Minibinder designs against PncC

A leucine on a strand of the target, the nicotinamide-nucleotide amidohydrolase PncC, lies where a strand and a helix of the 81-residue starting binder meet its surface. All structures and effects here come from computed models of the complex, and none is measured.

Target sequence: MSNLFHDNNYTVGELTKKLASKLTDLGLRLTTAESCTGGKLSVALCAEENTAEFYDVGLVVFSDEAKTRILGVRPETLARYTAVSEQTVTEMAASIRDIAQADISIAISGYAGPEGGDDGTAAGTVCFAWNIRGETKTRTVLFSGDCQDVVEKAVHFSLAELLAALSDGHNG

Starting binder: MARDGEPDVEVVVDSIEVDDEVVRAILEVVGPGRYRLRVQVGEHEVDVEVDDPDLLPIVLEVEVRRLLRLRRAELEEADAR

In silico complex, binder last:
């Protein structure tokens, strides 16, 4: 029987509970910068009774101006790649990690719908960055479903991928 | 390495675009209901995952168009020098 650990049947609540335990055990602190998910990632993390042990800051930045003014996303990045890009979430994740003095950050930017981007990017497209102690991994996912489905799937994906990265560990 | 094996499935799709640009696309199944499409044009690359394979043609069309625009802008900058 396969004993693969990439089981994504966990609920968001189960993921946050596992993640809270893992972060606390490792002595790591998490921060977040959200756009299209509108704070729902932060709400999910704050549902844990011991949230303050691993999480104390999360930002929601909707507009390009907010991304620049608050998170220091370069205007050149936004002009060249748009707000929904791996380049933008990379800068968001690096900035919020520095602001929060955290070990780990998650940044999310996407088009939950019903409209996509002016550049033709499909509605349902969401970009993610995980910055773990200065090393950034990014993903872009086009989720099926309506706006609510996309947001729920994005929150789930952001947590599941972080938990997997912390559980798999790079050898070392 | 049991868990770090090669991709289960890899498909390379090449196409010829205006001005002889080569488009490379690689499809990988990365888990149940998870499909990853990597698209390359010149030095530009994107890696997009979908949760429904019916979305793959949409991603391919959009990303090829985006990468060709980036490539065109890169060439125009070089000509301006």
């Amino acid at each position: 029987m396969s004993n693969l650990f990439h089981d994504n049947n966990y609920t968001v609540g189960e993921l946050t509970k596992k993640l809270a335990s893992k972060l606390t055990d490792l002595g790591l602190r998490l921060t977040t910068a959200e756009s299209c998910t509108g704070g729902k990632l932060s709400v999910a993390l704050c549902a844990e009774e011991n949230t303050a042990e691993f999480y104390d800051v999360g930002l929601v930045v909707f507009s390009d101006e907010a991304k620049t003014r608050i998170l220091g996303v370069r205007p050149e990045t936004l002009a060249r790649y748009t707000a929904v890009s791996e380049q933008t979430v990379t800068e968001m994740a690096a900035s919020i990690r520095d602001i929060a003095q955290a070990d780990i950050s998650i940044a999310i930017s996407g088009y939950a719908g019903p409209e996509g981007g002016d550049d033709g990017t499909a509605a349902g497209t969401v970009c993610f960055a995980w910055n773990i102690r200065g090393e950034t991994k990014t993903r872009t996912v086009l989720f099926s479903g309506d706006c609510q489905d996309v947001v729920e799937k994005a929150v789930h994906f952001s947590l599941a991928e972080l938990l997997a990265a912390l559980s798999d560990g790079h050898n070392g | 390495m049991a868990r770090d094996g090669e991709p289960d499935v890899e498909v390379v799709v090449d196409s010829i675009e205006v001005d002889d640009e080569v488009v490379r696309a690689i499809l990988e199944v990365v888990g149940p209901g998870r499909y990853r499409l990597r698209v390359q044009v010149g030095e530009h690359e994107v890696d997009v995952e979908v949760d429904d394979p019916d979305l793959l043609p949409i991603v391919l069309e959009v990303e090829v168009r985006r990468l060709l625009r980036l490539r065109r802008a890169e060439l125009e900058e070089a000509d301006a020098r």

That leucine is the target's L142. Binder strand 4 pairs with it and T140 through backbone hydrogen bonds, while binder helix 1 runs from L142 toward the target's Y81 and R80. Every change below is in the binder and is made to the working design, the best so far.

Design 1. L to M at position 55 and L to I at position 70, both in helix 1. L55 rests against target L142 and S144, and L70 against target Y81. According to the prediction, the pair makes the binder worse at holding the target. No reliable placement emerges, so new contacts are unknown. Both changes stay hydrophobic, suggesting that shape matters at one or both positions.

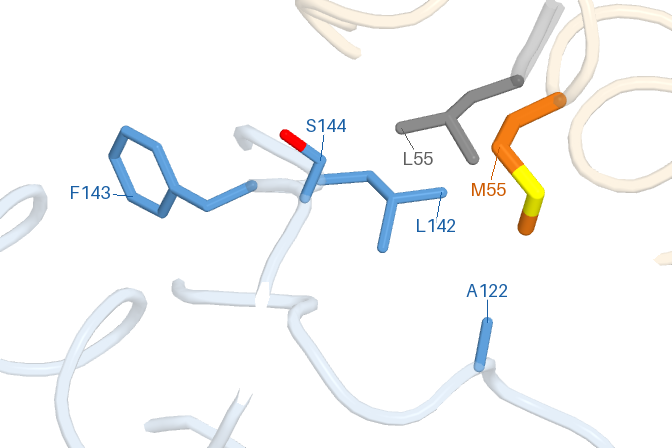
L to M at position 55 near target L142 and S144, with the old side chain gray, the new one orange and target residues blue. Throughout, dashed lines are the polar contacts of just the one model drawn; some don't hold up in repeat predictions, and the text doesn't count them.

Design 2. R to Y at position 3 and R to P at position 34. Loop residue R3 has no lasting target contact, while R34, in strand 3, forms a salt bridge with target E161. Per the model, binding moves downward, and the complex is uncertain. Proline cannot make that bridge and lacks the backbone NH a strand normally uses, so either loss could contribute.

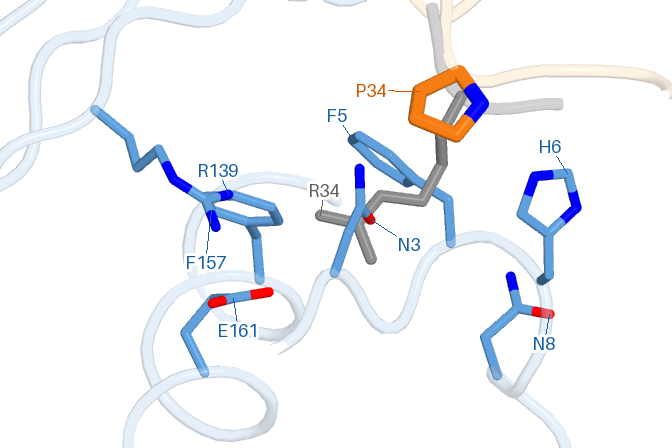
R to P at position 34, with target F5, R139, F157 and E161.

Design 3. R to F at position 34 and D to N at position 51. R34 pairs with target E161. Loop residue D51 lies against target F143, hydrogen-bonds to S144 and forms a salt bridge with K153. This binder is predicted to bind much more loosely, with no dependable pose. Both changes remove a charge facing an opposite one, a likely cause.

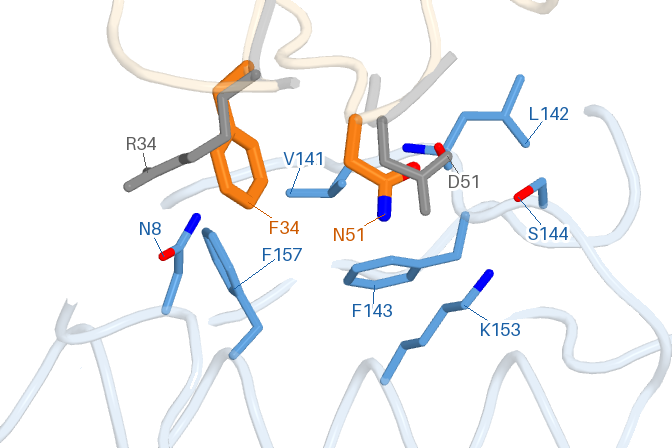
D to N at position 51 and R to F at position 34, with target F143, S144, K153 and F157.

Design 4. R to E at positions 34 and 36, and V to T at position 48. R34 bridges to target E161, R36 sits near the like-charged target R139, and V48 in strand 4 contacts target T140. The prediction makes the binder far worse at holding the target and leaves its placement unresolved. E36 might suit R139, but E34 would face another acid, which may outweigh any benefit.

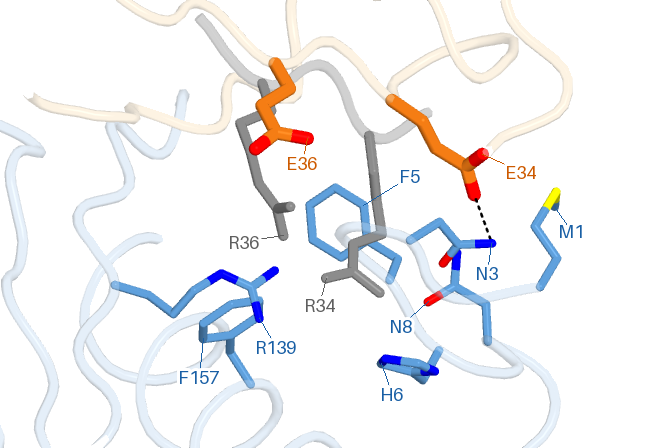
R to E at positions 34 and 36, with target F5, R139 and F157.

Design 5. D to N at positions 47 and 51. D47 in strand 4 only grazes target E86 and T140, whereas D51 engages target F143, S144 and K153. Modelled binding drops, without a trustworthy pose. Asparagine can hydrogen-bond but cannot form a salt bridge with K153. Both designs carrying N51 lose ground, which points to the charge, though neither isolates it.

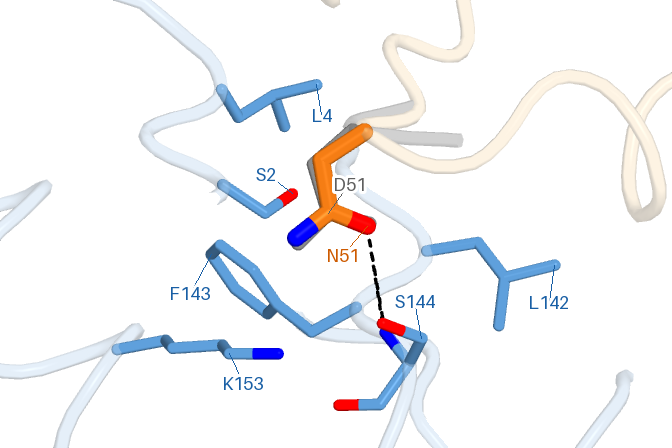
D to N at position 51, with target L142, F143, S144 and K153.

Design 6. R to K at positions 3 and 34. R3 has no regular partner, and R34 has target E161. The expected result is much looser binding, and the model settles on no pose. Charge is preserved, so charge alone seems insufficient. Arginine's reach and flat, hydrogen-bonding tip may matter at 34, although position 3 also changes.

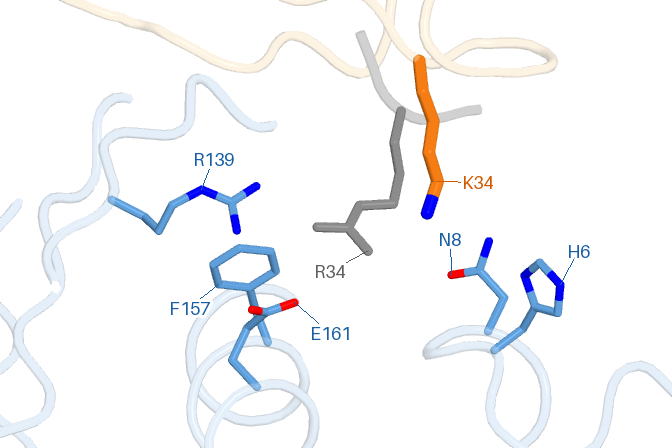
R to K at position 34, with target R139, F157 and E161.

Design 7. G to L at position 33, L to R at position 55 and V to I at position 62. Loop residue G33 makes no consistent contact, L55 meets target L142 and S144, and V62 in helix 1 meets target G120. The trio is predicted to make the binder worse at holding the target, with its position unclear. A charge beside hydrophobic L142 is one plausible cost. The starting binder remains the working design.

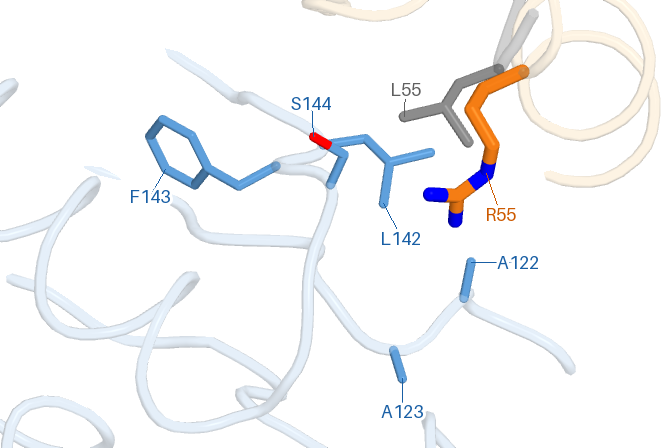
L to R at position 55, with target A122, L142 and S144.

Design 8. G to L at position 33 and E to D at position 49. G33 has no settled partner. E49 in strand 4 makes the backbone hydrogen bonds to target T140 and L142 and lies against V141 and F157. Per the model, binding moves upward, and this becomes the working design. D49 keeps the strand pairing and V141 but trades F157 for R139, where a short acid plausibly suits the positive charge. L33 finds no stable contact, and binder R69 loses its hydrogen bond to the target D119 backbone. Credit cannot be split between the changes.

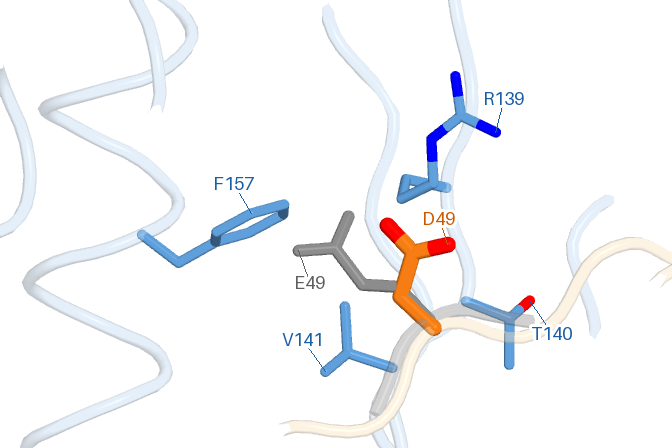
E to D at position 49, with target R139, T140, V141 and F157.

Design 9. D to T at position 49 and R to A at position 69. D49 pairs with the target strand and touches R139 and V141, while R69 in helix 1 only brushes target D119. Much looser binding is predicted, with no credible pose. Threonine generally suits strands, so losing the acid beside R139 is a likelier explanation, though R69 may also matter.

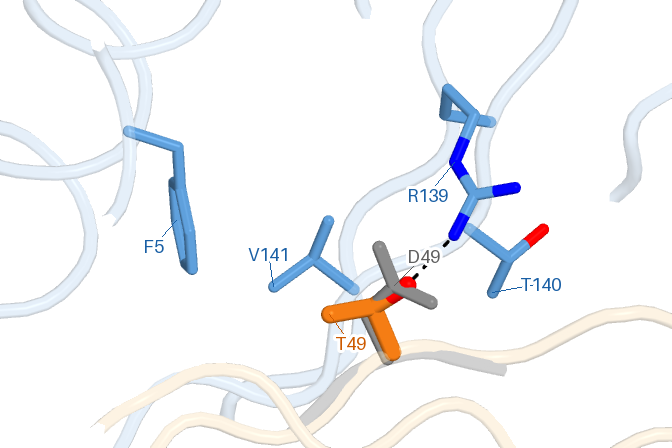
D to T at position 49, with target F5, R139, T140 and V141.

Design 10. V to A at position 50 and A to L at position 73. V50 in strand 4 skims target L142, and A73 in helix 1 has no lasting contact. According to the prediction, the pair makes the binder better at holding the target, and both changes are carried forward. A50 lightly touches target F5 and L142, L73 just reaches target R80, and binder R69 gains a hydrogen bond to the R80 backbone. A smaller residue at 50 may let the helix settle, but these light contacts do not establish that.

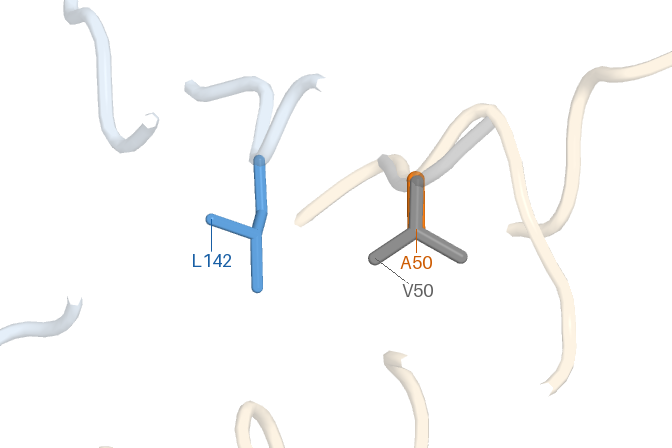
V to A at position 50, beside target L142.

Design 11. V to Q at position 48 and A to Y at position 50. V48 rests on target T140, and A50 grazes target F5 and L142. Modelled binding moves downward. Q48 contacts target T140 and V141, and Y50 presses against L142, so added contact does not itself help. The larger side chains may crowd the paired strands.

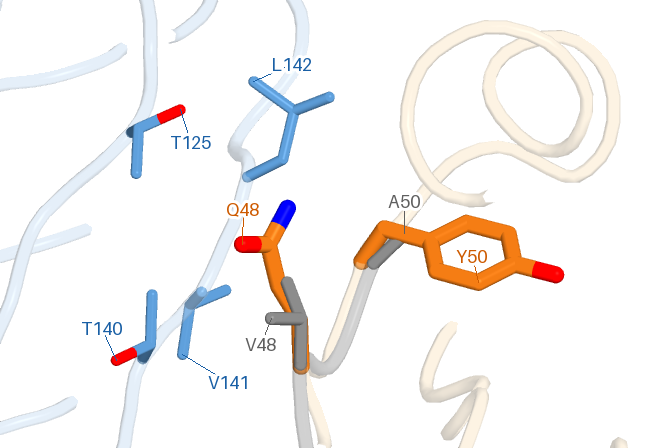
V to Q at position 48 and A to Y at position 50, with target T140, V141 and L142.

Design 12. R to I at position 34, V to L at position 59 and L to F at position 70. R34 now lies against target F5 and F157, near R139, and still bridges to E161. In helix 1, V59 contacts target L142 and L70 target Y81. This binder is expected to bind much more loosely. The pose shifts and I34 merely brushes target H6, while L59 and F70 keep their partners. Binder D49 gains a salt bridge with target R139, and binder R66 a hydrogen bond to the target V84 backbone. Losing R34's contacts probably outweighs these gains.

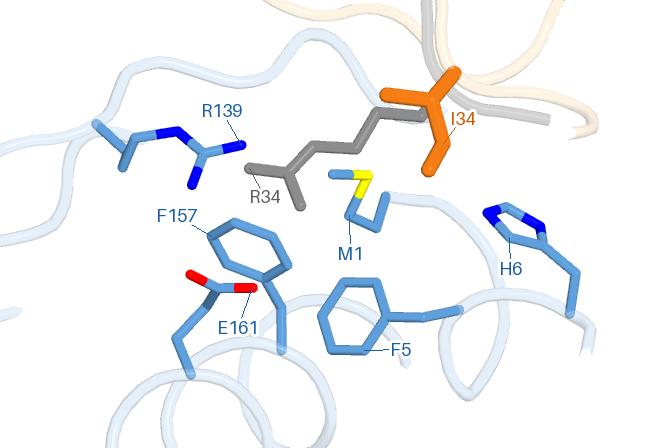
R to I at position 34, with target F5, H6, F157 and E161.

Design 13. P to M at position 32, D to W at position 47 and V to I at position 59. Loop residue P32 grazes target L4, D47 skims target E86, R139 and T140, and V59 meets target L142. The prediction makes the binder far worse at holding the target and offers no firm placement. Replacing an acid near R139 with a bulky ring is one possible cause among the three.

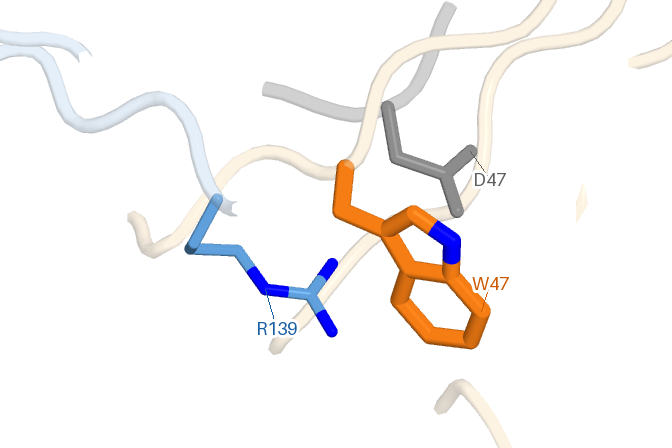
D to W at position 47 near target R139, with the variant laid onto the earlier design's pose.

Design 14. V to L at position 59, V to A at position 62 and L to W at position 70. These helix residues contact target L142, G120 and Y81, respectively. Per the model, binding rises, and this becomes the working design. L59 stays on L142, A62 lightly touches target G120, T121 and A122, and W70 lies against Y81. Binder D47 gains a backbone hydrogen bond to target R139, and the D49 and R66 bonds of design 12 reappear, now with R34 retained. Less bulk at the target loop and a broad ring at Y81 may seat the helix better, though no change is isolated.

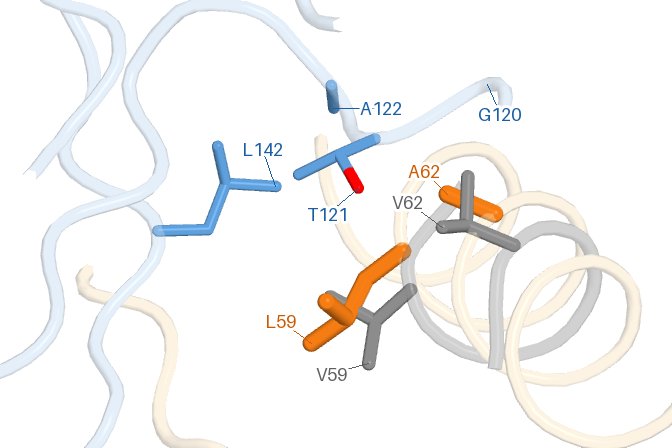
V to A at position 62 and V to L at position 59, with target G120, T121, A122 and L142.

Design 15. A to D at position 2 and D to N at position 4, in the opening loop, and Y to H at position 35 in strand 3. None has a persistent target contact. Predicted binding is much looser. The pose shifts, and of the new residues only N4 grazes the target, at K137 and R139. Binder H44, D47 and I58 gain contacts with target Y81, T140 and L142, respectively, while binder L33 leaves target L4 and R34 leaves target F5 and R139. The contacts do not explain the shift, though H35 might disturb the binder's own packing.

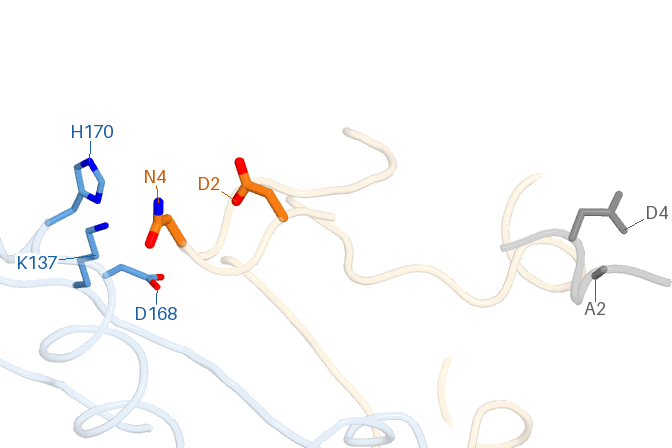
D to N at position 4 and A to D at position 2, with target K137, D168 and H170 and the old binder laid onto the new pose.

Design 14 is the best overall, with a confidently modelled interface and predicted binding far better than the start. It carries L33, D49, A50, L59, A62, W70 and L73.

Final binder: MARDGEPDVEVVVDSIEVDDEVVRAILEVVGPLRYRLRVQVGEHEVDVDADDPDLLPILLEAEVRRLLRWRRLELEEADAR

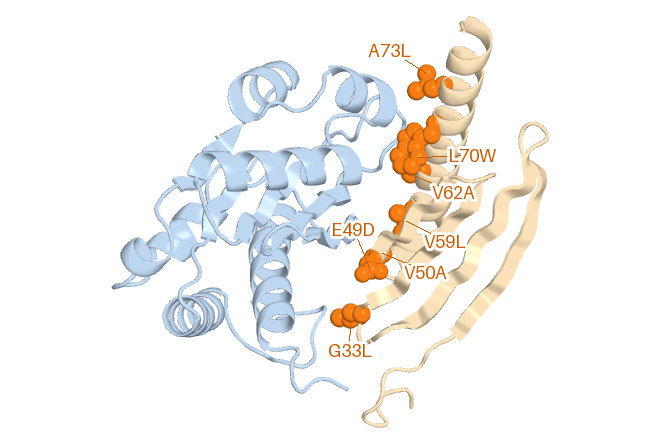
The final complex, with the target pale blue, the binder pale orange and side chains that differ from the start as orange spheres.

The predictions favor a binder strand paired with target T140 and L142, with aspartates at 47 and 49 facing target R139 and another at 51 engaging S144 and K153. They favor arginine at 34 for target E161 and F5, since every design replacing it fares worse, though always alongside other changes. In the best model, leucines at 55 and 59 cover target L142, positions 50 and 62 are small, and W70 meets target Y81. Binder R66 and R69 hydrogen-bond to the target backbone, while L73 and E77 engage target R80. The predictions argue against removing the acids at 47, 49 and 51, putting a charge at 55, adding bulk at 48 and 50, or assuming that residues outside the interface are free to change.